Nanobody variants against a bacterial nuclear transport factor 2 family protein

The target is a bacterial nuclear transport factor 2 family protein: MKADIRELQQAFDHAELHADTNRLNALLADDFMSIGERGYLLDKRQWIDRHADFAYLSLTTTELDVRRYDRAAIVRCVQRSRATWRGEVMTLTVRLSQVWTELPDGWRLAGIQFSSLDPV

The starting nanobody, numbered sequentially along its chain, is: QVQLQESGGGLVQPGGSLRLSCAASGDILGLSANGWYRQSPGKQRELVATILGFLGTKHVYSVKGRFTISRENAKNAWYLQMNSLKPEDTGVYYCHAARLGKPDSWGQGTQVTVSS

Predicted structure:
């Protein structure tokens, strides 16, 4: 059965919204890396652990584009969110890309990169 | 571990401007957050502005529209531009840095006084 990358992306957003550590551990590749809009790098453990200080209150994904390349897929979208960092509420608007890859034990998110659409 | 030093505080008239600077002793690309807190007389220390590095950059301001945070990676420094200052902005301003899984780092504070 071929994986539905749109369903995987939705599962990732849901796990992020709820800070579901077990589900994130299952969705992320062991060598996952993120790139923040200012070049900040997080590995898998750091990405999951950031939810200790950071939580989404809401998360809306639009302009979803999925490109499949056999055992890989690139997802691009716009994402608007409300979030807290140490109790301070903020609104974020980003364009992002995700690289999903099929590994022996299933599809995993291997990387995510952000570019801000917010005014500076 | 990271040492922080503020500068740029002082006495200013209402409506005036000040620019605070924070110099870090090391590379700031590894900070999960860098920003400014303040403590006004009789109040708890509060967040003024921060840059979050791990999930797109965003400012969180308690003083909306008057203060702007910026960062110079090459100089290991960040800044708080404070415009349209009011007596309520009087207090000690601290630069602040966070790293995931590490204790926060704080500067020693710089006094800002807005008075006629």
């Amino acid at each position: 059965m071929k994986a539905d990358i749109r369903e995987l992306q939705q599962a990732f957003d849901h796990a992020e919204l709820h800070a579901d550590t077990n589900r994130l551990n299952a969705l992320l590749a062991d060598d996952f890396m993120s790139i923040g809009e200012r070049g900040y790098l997080l590995d898998k453990r750091q990405w999951i652990d950031r939810h200790a200080d950071f939580a989404y209150l809401s998360l809306t994904t639009t302009e979803l584009d999925v490109r499949r390349y056999d055992r890989a897929a690139i997802v691009r979208c716009v994402q608007r969110s409300r979030a807290t960092w140490r109790g301070e509420v903020m609104t974020l608007t980003v364009r992002l890309s995700q690289v999903w890859t099929e590994l022996p034990d299933g599809w995993r998110l291997a990387g995510i990169q952000f570019s801000s659409l917010d005014p500076v | 571990q990271v040492q922080l030093q503020e500068s740029g505080g002082g006495l200013v008239q209402p409506g005036g401007s000040l620019r605070l600077s924070c110099a870090a002793s090391g590379d700031i690309l590894g900070l999960s957050a860098n920003g400014w807190y303040r403590q006004s007389p009789g109040k708890q220390r509060e967040l003024v502005a921060t840059i979050l590095g791990f999930l797109g950059t965003k400012h969180v301001y308690s003083v909306k529209g008057r203060f702007t945070i910026s960062r110079e990676n090459a100089k290991n420094a960040w800044y708080l531009q404070m415009n349209s200052l009011k007596p309520e902005d009087t207090g000690v301003y601290y630069c602040h840095a966070a790293r995931l899984g590490k204790p926060d780092s704080w500067g020693q504070g710089t006094q800002v006084t807005v008075s006629s």

None of these binders has been made or assayed, so every structure and binding effect is a prediction.

1. What happens with L100I, at a binder CDR3 leucine that rests against the target's helical Gln46 and Arg50? Predicted affinity increases greatly, and this variant becomes the reference, the design on which further mutations are made and judged. Ile100 keeps those partners and adds target Leu42 and Asp49, while the backbone of binder Gly30 gains a hydrogen bond to target Tyr40. Branching closer to the backbone probably fits this surface better while preserving hydrophobicity.

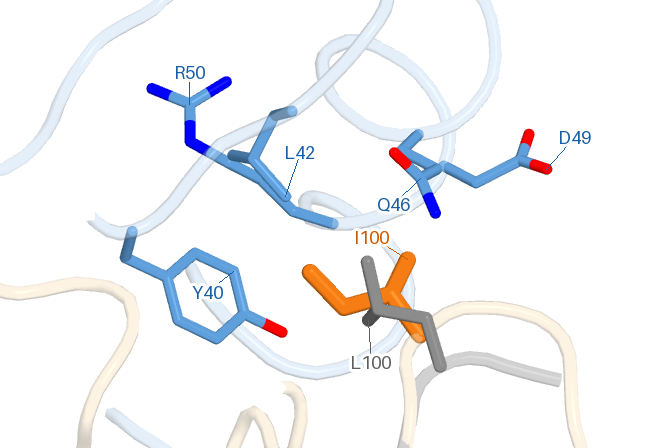
L100I is shown with the old side chain gray, the new one orange, and target Tyr40, Leu42, Gln46, Asp49 and Arg50 blue. These views use one predicted model apiece and draw its polar contacts as dashes; the text follows the consensus of the predictions, so the two can differ.

2. Binder Leu29 grazes target Tyr40, Leu52 lies against target Trp85 and Met90, Leu55 meets target Phe54 and Leu92, and Asp104 forms a salt bridge with target Arg86. How does L29Q/L52I/L55F/D104E fare? It comes out behind in the prediction and is dropped. Gln29, Ile52 and Glu104 keep the old contacts, and Phe55 adds target Ala83, Met90 and Thr91. However, binder Phe54 trades target Tyr40 and Trp85 for Leu42. A bulkier neighbor may displace it, though no mutation is isolated here.

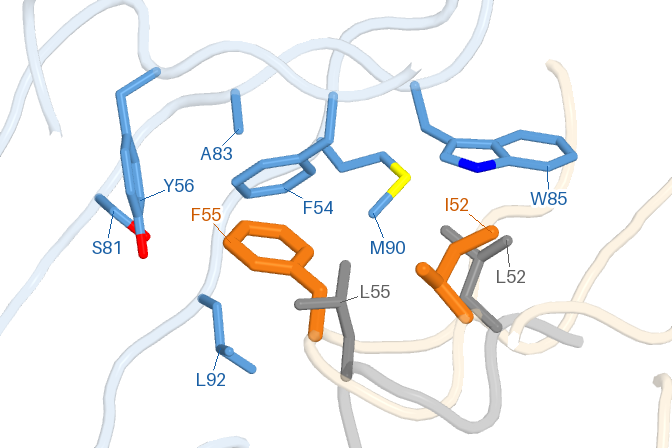
L55F and L52I are shown with target Phe54, Ala83, Trp85, Met90 and Leu92.

3. What does G53Q do, giving a side chain to a CDR2 glycine that only brushes target Tyr40? The predicted effect is negative, so the reference stands. Gln53 makes fuller contact with Tyr40, and the contacts do not explain the decline.

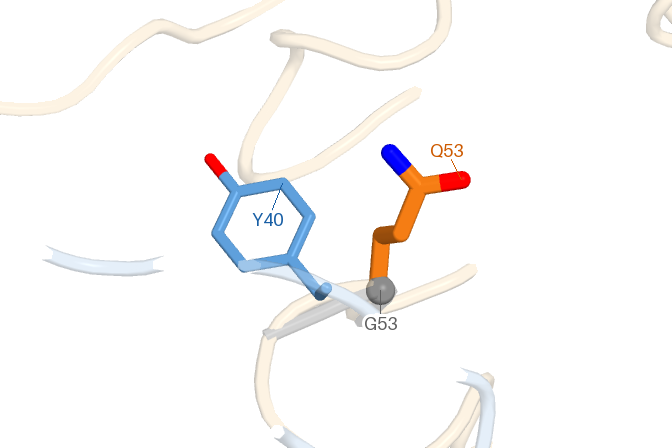
G53Q is shown beside target Tyr40.

4. Another CDR2 glycine lightly touches target Glu37, so what follows from G56L? Predicted affinity is essentially unchanged, and the reference keeps its glycine. Leu56 lies against target Glu37, Leu92, Val94 and Ser116, and new hydrogen bonds join binder Tyr37 to target Arg86 and the backbones of binder Leu55 and target Glu37. Meanwhile, binder Leu55 leaves target Leu92 and binder Thr57 leaves target Arg38. The gains and losses may cancel.

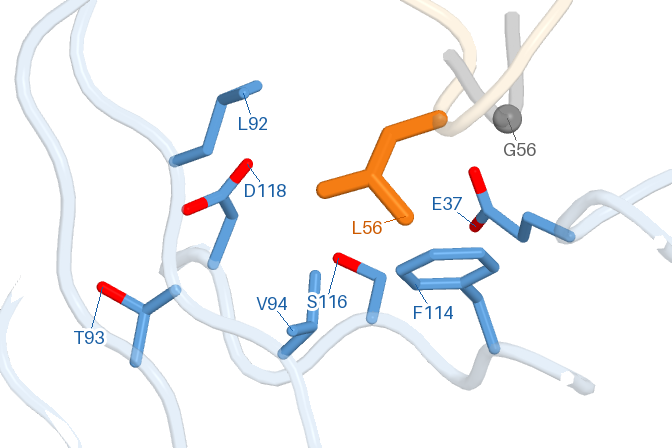
G56L is shown among target Glu37, Leu92, Val94 and Ser116.

5. The binder's Phe54, in CDR2, sits among the target's Tyr40, Arg50, Phe54 and Trp85. What comes of adding a hydroxyl with F54Y? The mutation is predicted to diminish binding and is set aside. Tyr54 hydrogen-bonds to target Trp85 and exchanges Tyr40 for Leu42, while binder Leu55 loses target Leu92. The new bond may not repay the cost of taking a hydroxyl out of water and rearranging the packing.

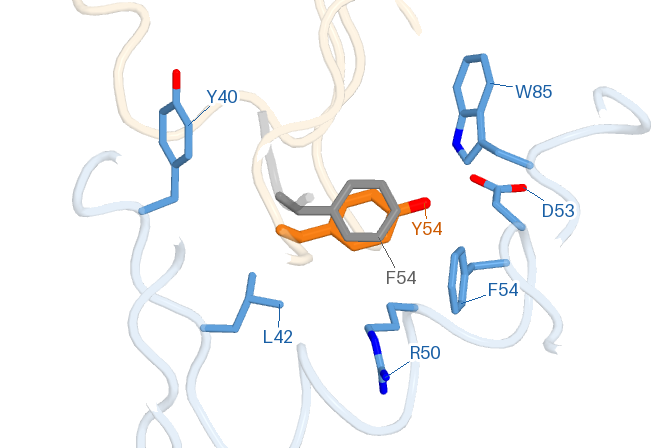
F54Y is shown with target Tyr40, Leu42, Arg50, Phe54 and Trp85.

6. What about G30D/L52M/F54S/H96N, which replaces that same ring along with binder Gly30, bonded to target Tyr40, Leu52, against target Trp85 and Met90, and His96, hydrogen-bonded to target Arg86? Predicted affinity decreases sharply, and the reference stays. Met52 keeps its partners, but Ser54 makes only glancing contacts and the hydrogen bonds from positions 30 and 96 disappear. The binder shifts, bringing its Arg71 onto target Tyr40. Removing the ring is a plausible cause, although the other mutations could contribute.

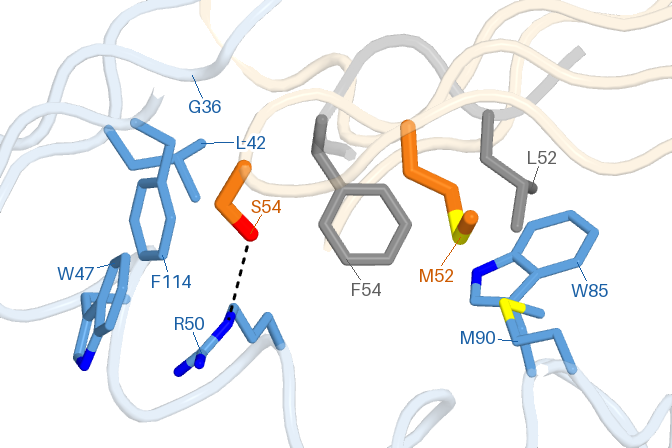
F54S and L52M are shown with target Leu42, Trp47, Arg50, Trp85 and Met90.

7. In CDR1, binder Ser32 makes a backbone hydrogen bond to target Tyr40. How does this position respond to S32F? The predicted effect is strongly negative, and serine is retained. Phe32 preserves the bond and touches target Tyr40, Arg50 and Trp85, but binder Phe54 loses Trp85. The new ring probably competes for a surface that binder Phe54 already occupies.

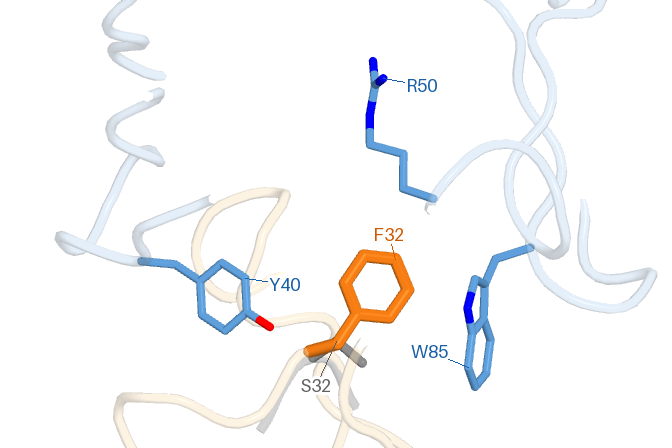
S32F is shown with target Tyr40, Arg50 and Trp85.

8. Binder Lys58, in CDR2, lies along target Met90 and Leu92, hydrogen-bonds to the Thr91 backbone and forms a salt bridge with Asp118. What does K58S bring? It comes out far behind in the prediction and is discarded. Ser58 merely skims Met90, and binder Thr57 and Val60 lose target Arg38 and Glu88, respectively. Serine seems unable to replace either lysine's long hydrocarbon stem or its charged tip.

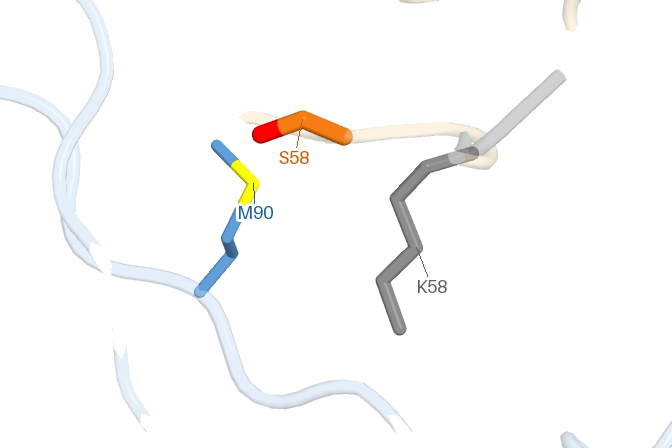
K58S is shown near target Met90, with the old binder laid onto the new pose.

9. Binder Leu29, Leu31 and Gly53 all brush target Tyr40, while binder Thr50 rests on target Trp85. Where does L29P/L31I/T50S/G53Y lead? It is predicted to diminish binding greatly and is not kept. Ile31 and Tyr53 settle against Tyr40, but Pro29 has no stable contact and Ser50 scarcely reaches Trp85. The binder shifts, its Gly30 losing the bond to Tyr40 and its Phe54 losing contact with that ring. Crowding around Tyr40 may be responsible, as may proline's constraint on the loop.

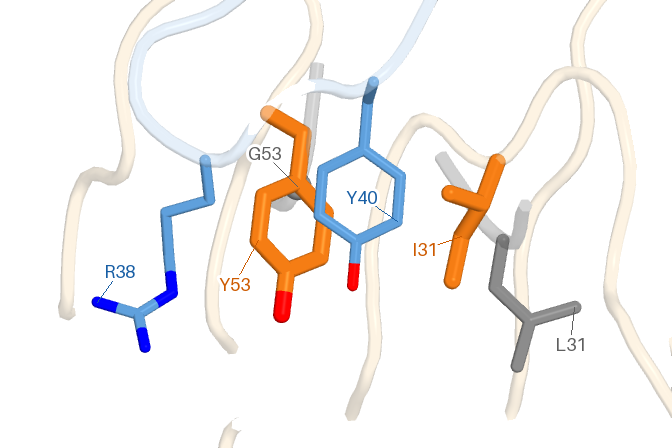
G53Y and L31I are shown with target Arg38 and Tyr40.

10. What if G30E/S32A/G53L/F54V changes the binder residues around target Tyr40, namely the backbone-bonded Gly30 and Ser32, the lightly touching Gly53 and the closely packed Phe54? Predicted affinity decreases steeply, leaving the reference in place. The binder cannot be placed reliably, so its new contacts are unknown. Losing the aromatic ring and the flexible glycines could undermine the fit, but their effects cannot be separated.

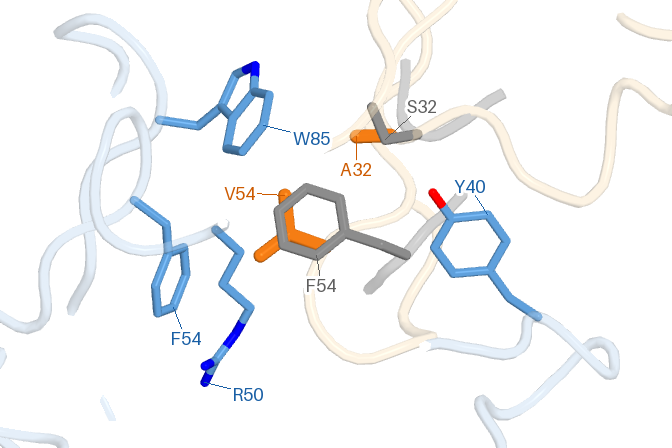
F54V and S32A are shown with target Tyr40, Arg50, Phe54 and Trp85.

11. Binder Gly30 bonds to target Tyr40, and binder Leu52, Phe54 and Leu55 cover a patch that includes target Phe54, Trp85, Met90 and Leu92. What is the result of G30L/L52G/F54Y/L55E? The variant falls far behind in the prediction and is dropped. Its modelled position is too uncertain for contacts to be read. Removing one leucine and putting a charge in place of another probably suits this largely hydrophobic patch poorly.

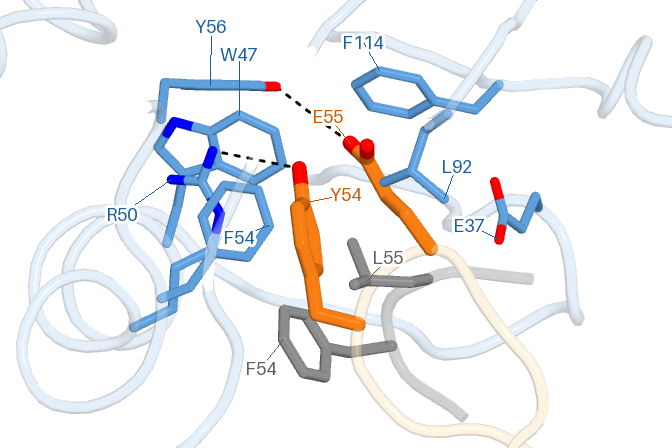
F54Y and L55E are shown with target Glu37, Trp47, Arg50, Phe54, Leu92 and Phe114.

12. How does I100M compare, given that binder Ile100 touches target Leu42, Gln46, Asp49 and Arg50? The predicted effect is negative, and isoleucine stays. Met100 holds the helical contacts but misses Leu42, as the original leucine does. Shape therefore appears to matter here alongside hydrophobicity.

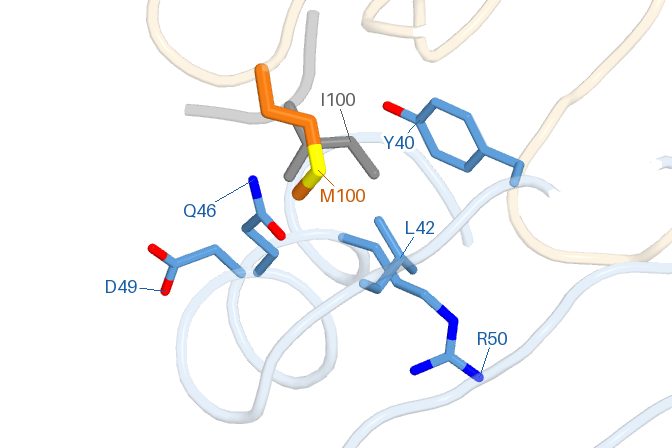
I100M is shown with target Leu42, Gln46, Asp49 and Arg50.

13. And what does I100Q do at the same spot, between target Leu42 and the helix? Predicted affinity decreases greatly, so the reference is unchanged. Gln100 touches target Gln46 and hydrogen-bonds to its backbone but gives up the other partners, while binder Phe54 loses target Tyr40 and Trp85. A polar amide seems a poor substitute for compact nonpolar packing, even with an added hydrogen bond.

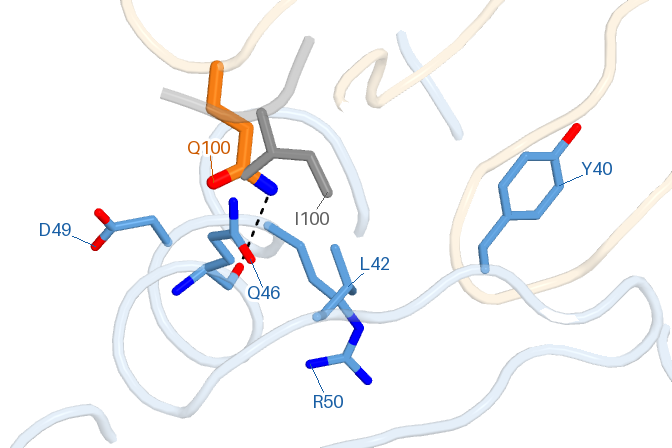
I100Q is shown with target Tyr40, Leu42, Gln46, Asp49 and Arg50.

14. What happens when K58V puts a short hydrophobic side chain where lysine spans target Met90, Thr91, Leu92 and Asp118? It is predicted to diminish binding, and lysine remains. Val58 meets target Glu88 and Met90 but forms neither the hydrogen bond nor the salt bridge. Nearby, binder Phe54 loses target Trp85, and binder Leu55 moves from target Phe54 to Phe114. Nonpolar contact apparently replaces only part of what lysine supplies.

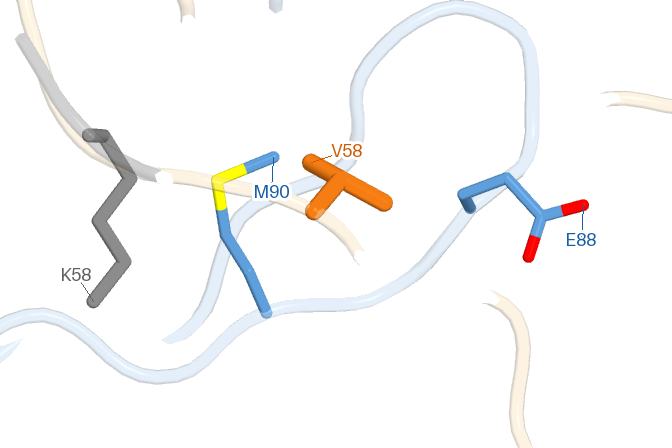
K58V is shown with target Glu88 and Met90, with the old binder laid onto the new pose.

15. Binder Gly30 has its backbone bond to target Tyr40, while binder Gly53, Gly56 and Ala98 graze target Tyr40, Glu37 and Arg86, respectively. How does G30Y/G53Q/G56L/A98N turn out? It comes out ahead in the prediction and becomes the reference. Tyr30 keeps the bond, Gln53 leans on target Tyr40, Leu56 covers target Glu37, Leu92, Val94 and Ser116, and Asn98 remains marginal. Binder Ser32 and Leu47 gain packing against target Tyr40 and Trp85, respectively, and binder Leu55 bonds backbone to backbone with target Glu37. Since G53Q alone is unfavorable and G56L alone is neutral, the gain may come from the other mutations or from the combination.

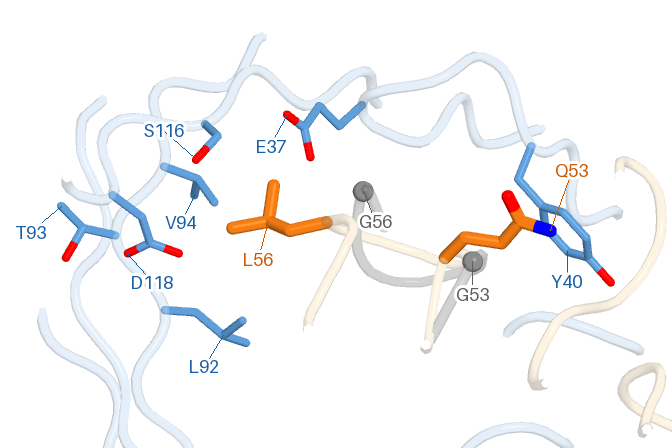
G56L and G53Q are shown with target Glu37, Tyr40, Leu92, Val94 and Ser116.

16. Binder Tyr30 and Ser32 both bond to target Tyr40, Ala33 touches target Trp85, and Asn98 skims target Arg86. What does Y30R/S32D/A33V/N98T produce? The predicted effect is strongly negative, and none of the mutations is kept. Val33 and Thr98 behave much like their predecessors, but Arg30 and Asp32 have no lasting contact with the target. Binder Phe54 also loses Tyr40, and binder Leu47 and Thr50 lose Trp85. The new charges may unsettle CDR1, though this variant cannot single them out.

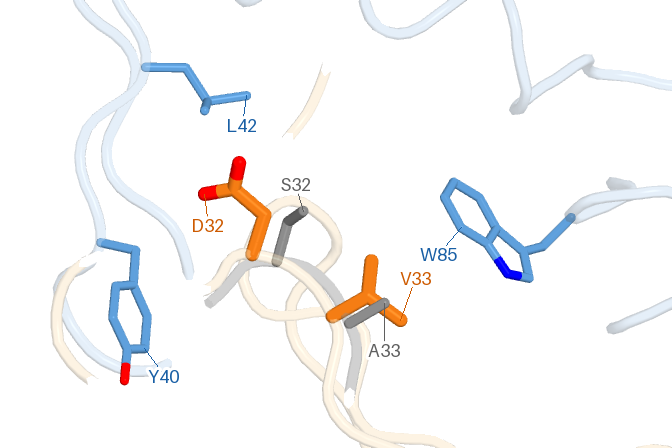
S32D and A33V are shown with target Tyr40, Leu42 and Trp85.

17. Binder Leu55 now shares a backbone hydrogen bond with target Glu37 and sits against target Trp47, Phe54 and Phe114. What does moving its branch point with L55I do? It is predicted to boost binding, and the variant becomes the reference. Ile55 keeps the bond and the phenylalanine contacts but leaves Trp47, while binder Val60 gains target Met90. Isoleucine may favor the extended backbone that pairs with Glu37, although the contacts alone do not clearly explain the gain.

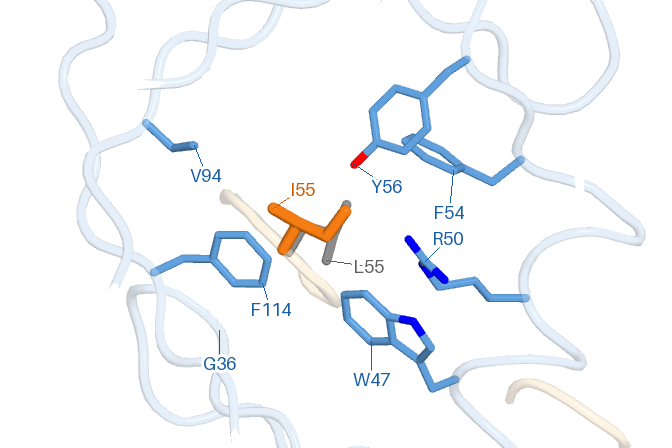
L55I is shown with target Trp47, Phe54 and Phe114.

18. How does an aromatic ring fare when K58F replaces the lysine that engages target Met90, Thr91, Leu92 and Asp118? Predicted affinity decreases, and the reference holds. Phe58 touches only Met90. As with serine and valine, the likely cost is losing a long, positively charged side chain that can reach the Thr91 backbone and Asp118.

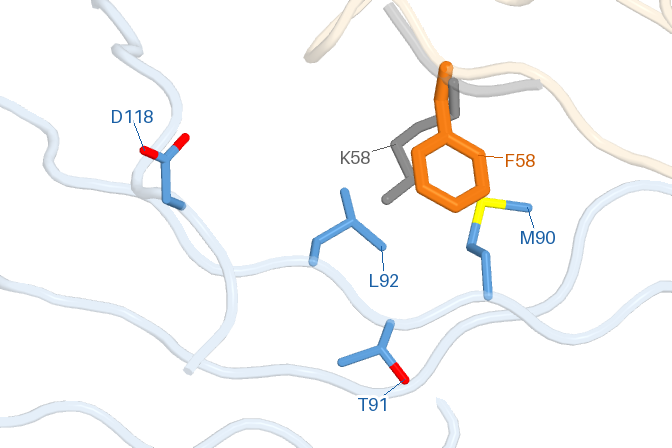
K58F is shown with target Met90, Thr91, Leu92 and Asp118.

The best design overall carries G30Y/G53Q/L55I/G56L/A98N/L100I, has a confidently modelled interface and comes out far ahead of the start in the prediction: QVQLQESGGGLVQPGGSLRLSCAASGDILYLSANGWYRQSPGKQRELVATILQFILTKHVYSVKGRFTISRENAKNAWYLQMNSLKPEDTGVYYCHANRIGKPDSWGQGTQVTVSS

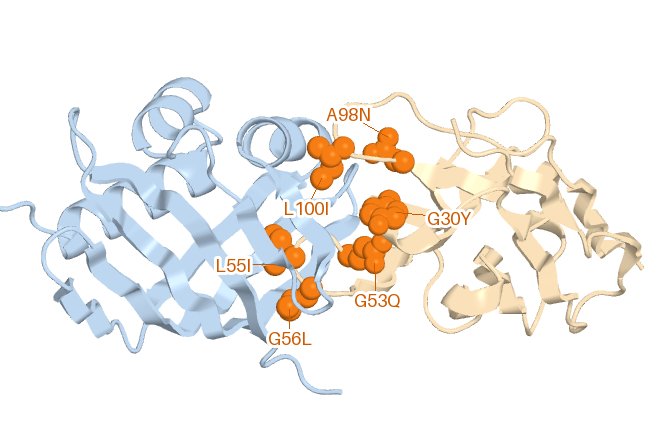
The final complex is shown with the target pale blue, the binder pale orange and the side chains that differ from the start as orange spheres.

What, then, does this target want from a binder? The predictions favor isoleucine at binder position 100, against target Leu42 and the adjacent helix, and at position 55, against target Phe54 and Phe114. They favor phenylalanine at binder position 54, reaching both target Tyr40 and Trp85, and lysine at position 58, whose stem lies on target Met90 and Leu92 while its tip engages Thr91 and Asp118. Around these, the best design keeps a small serine at position 32, backbone hydrogen bonds to target Tyr40 and Glu37, and a salt bridge from its Asp104 to target Arg86.

The predictions disfavor glutamine or methionine at binder position 100, a hydroxyl on the ring at 54, a bulky ring at 32 and every replacement tried at 58. Charged residues at 30, 32 and 55 also look risky, although they appear only alongside other mutations. Added contacts are not enough in themselves, particularly when they come with binder Phe54 parting from target Tyr40 or Trp85.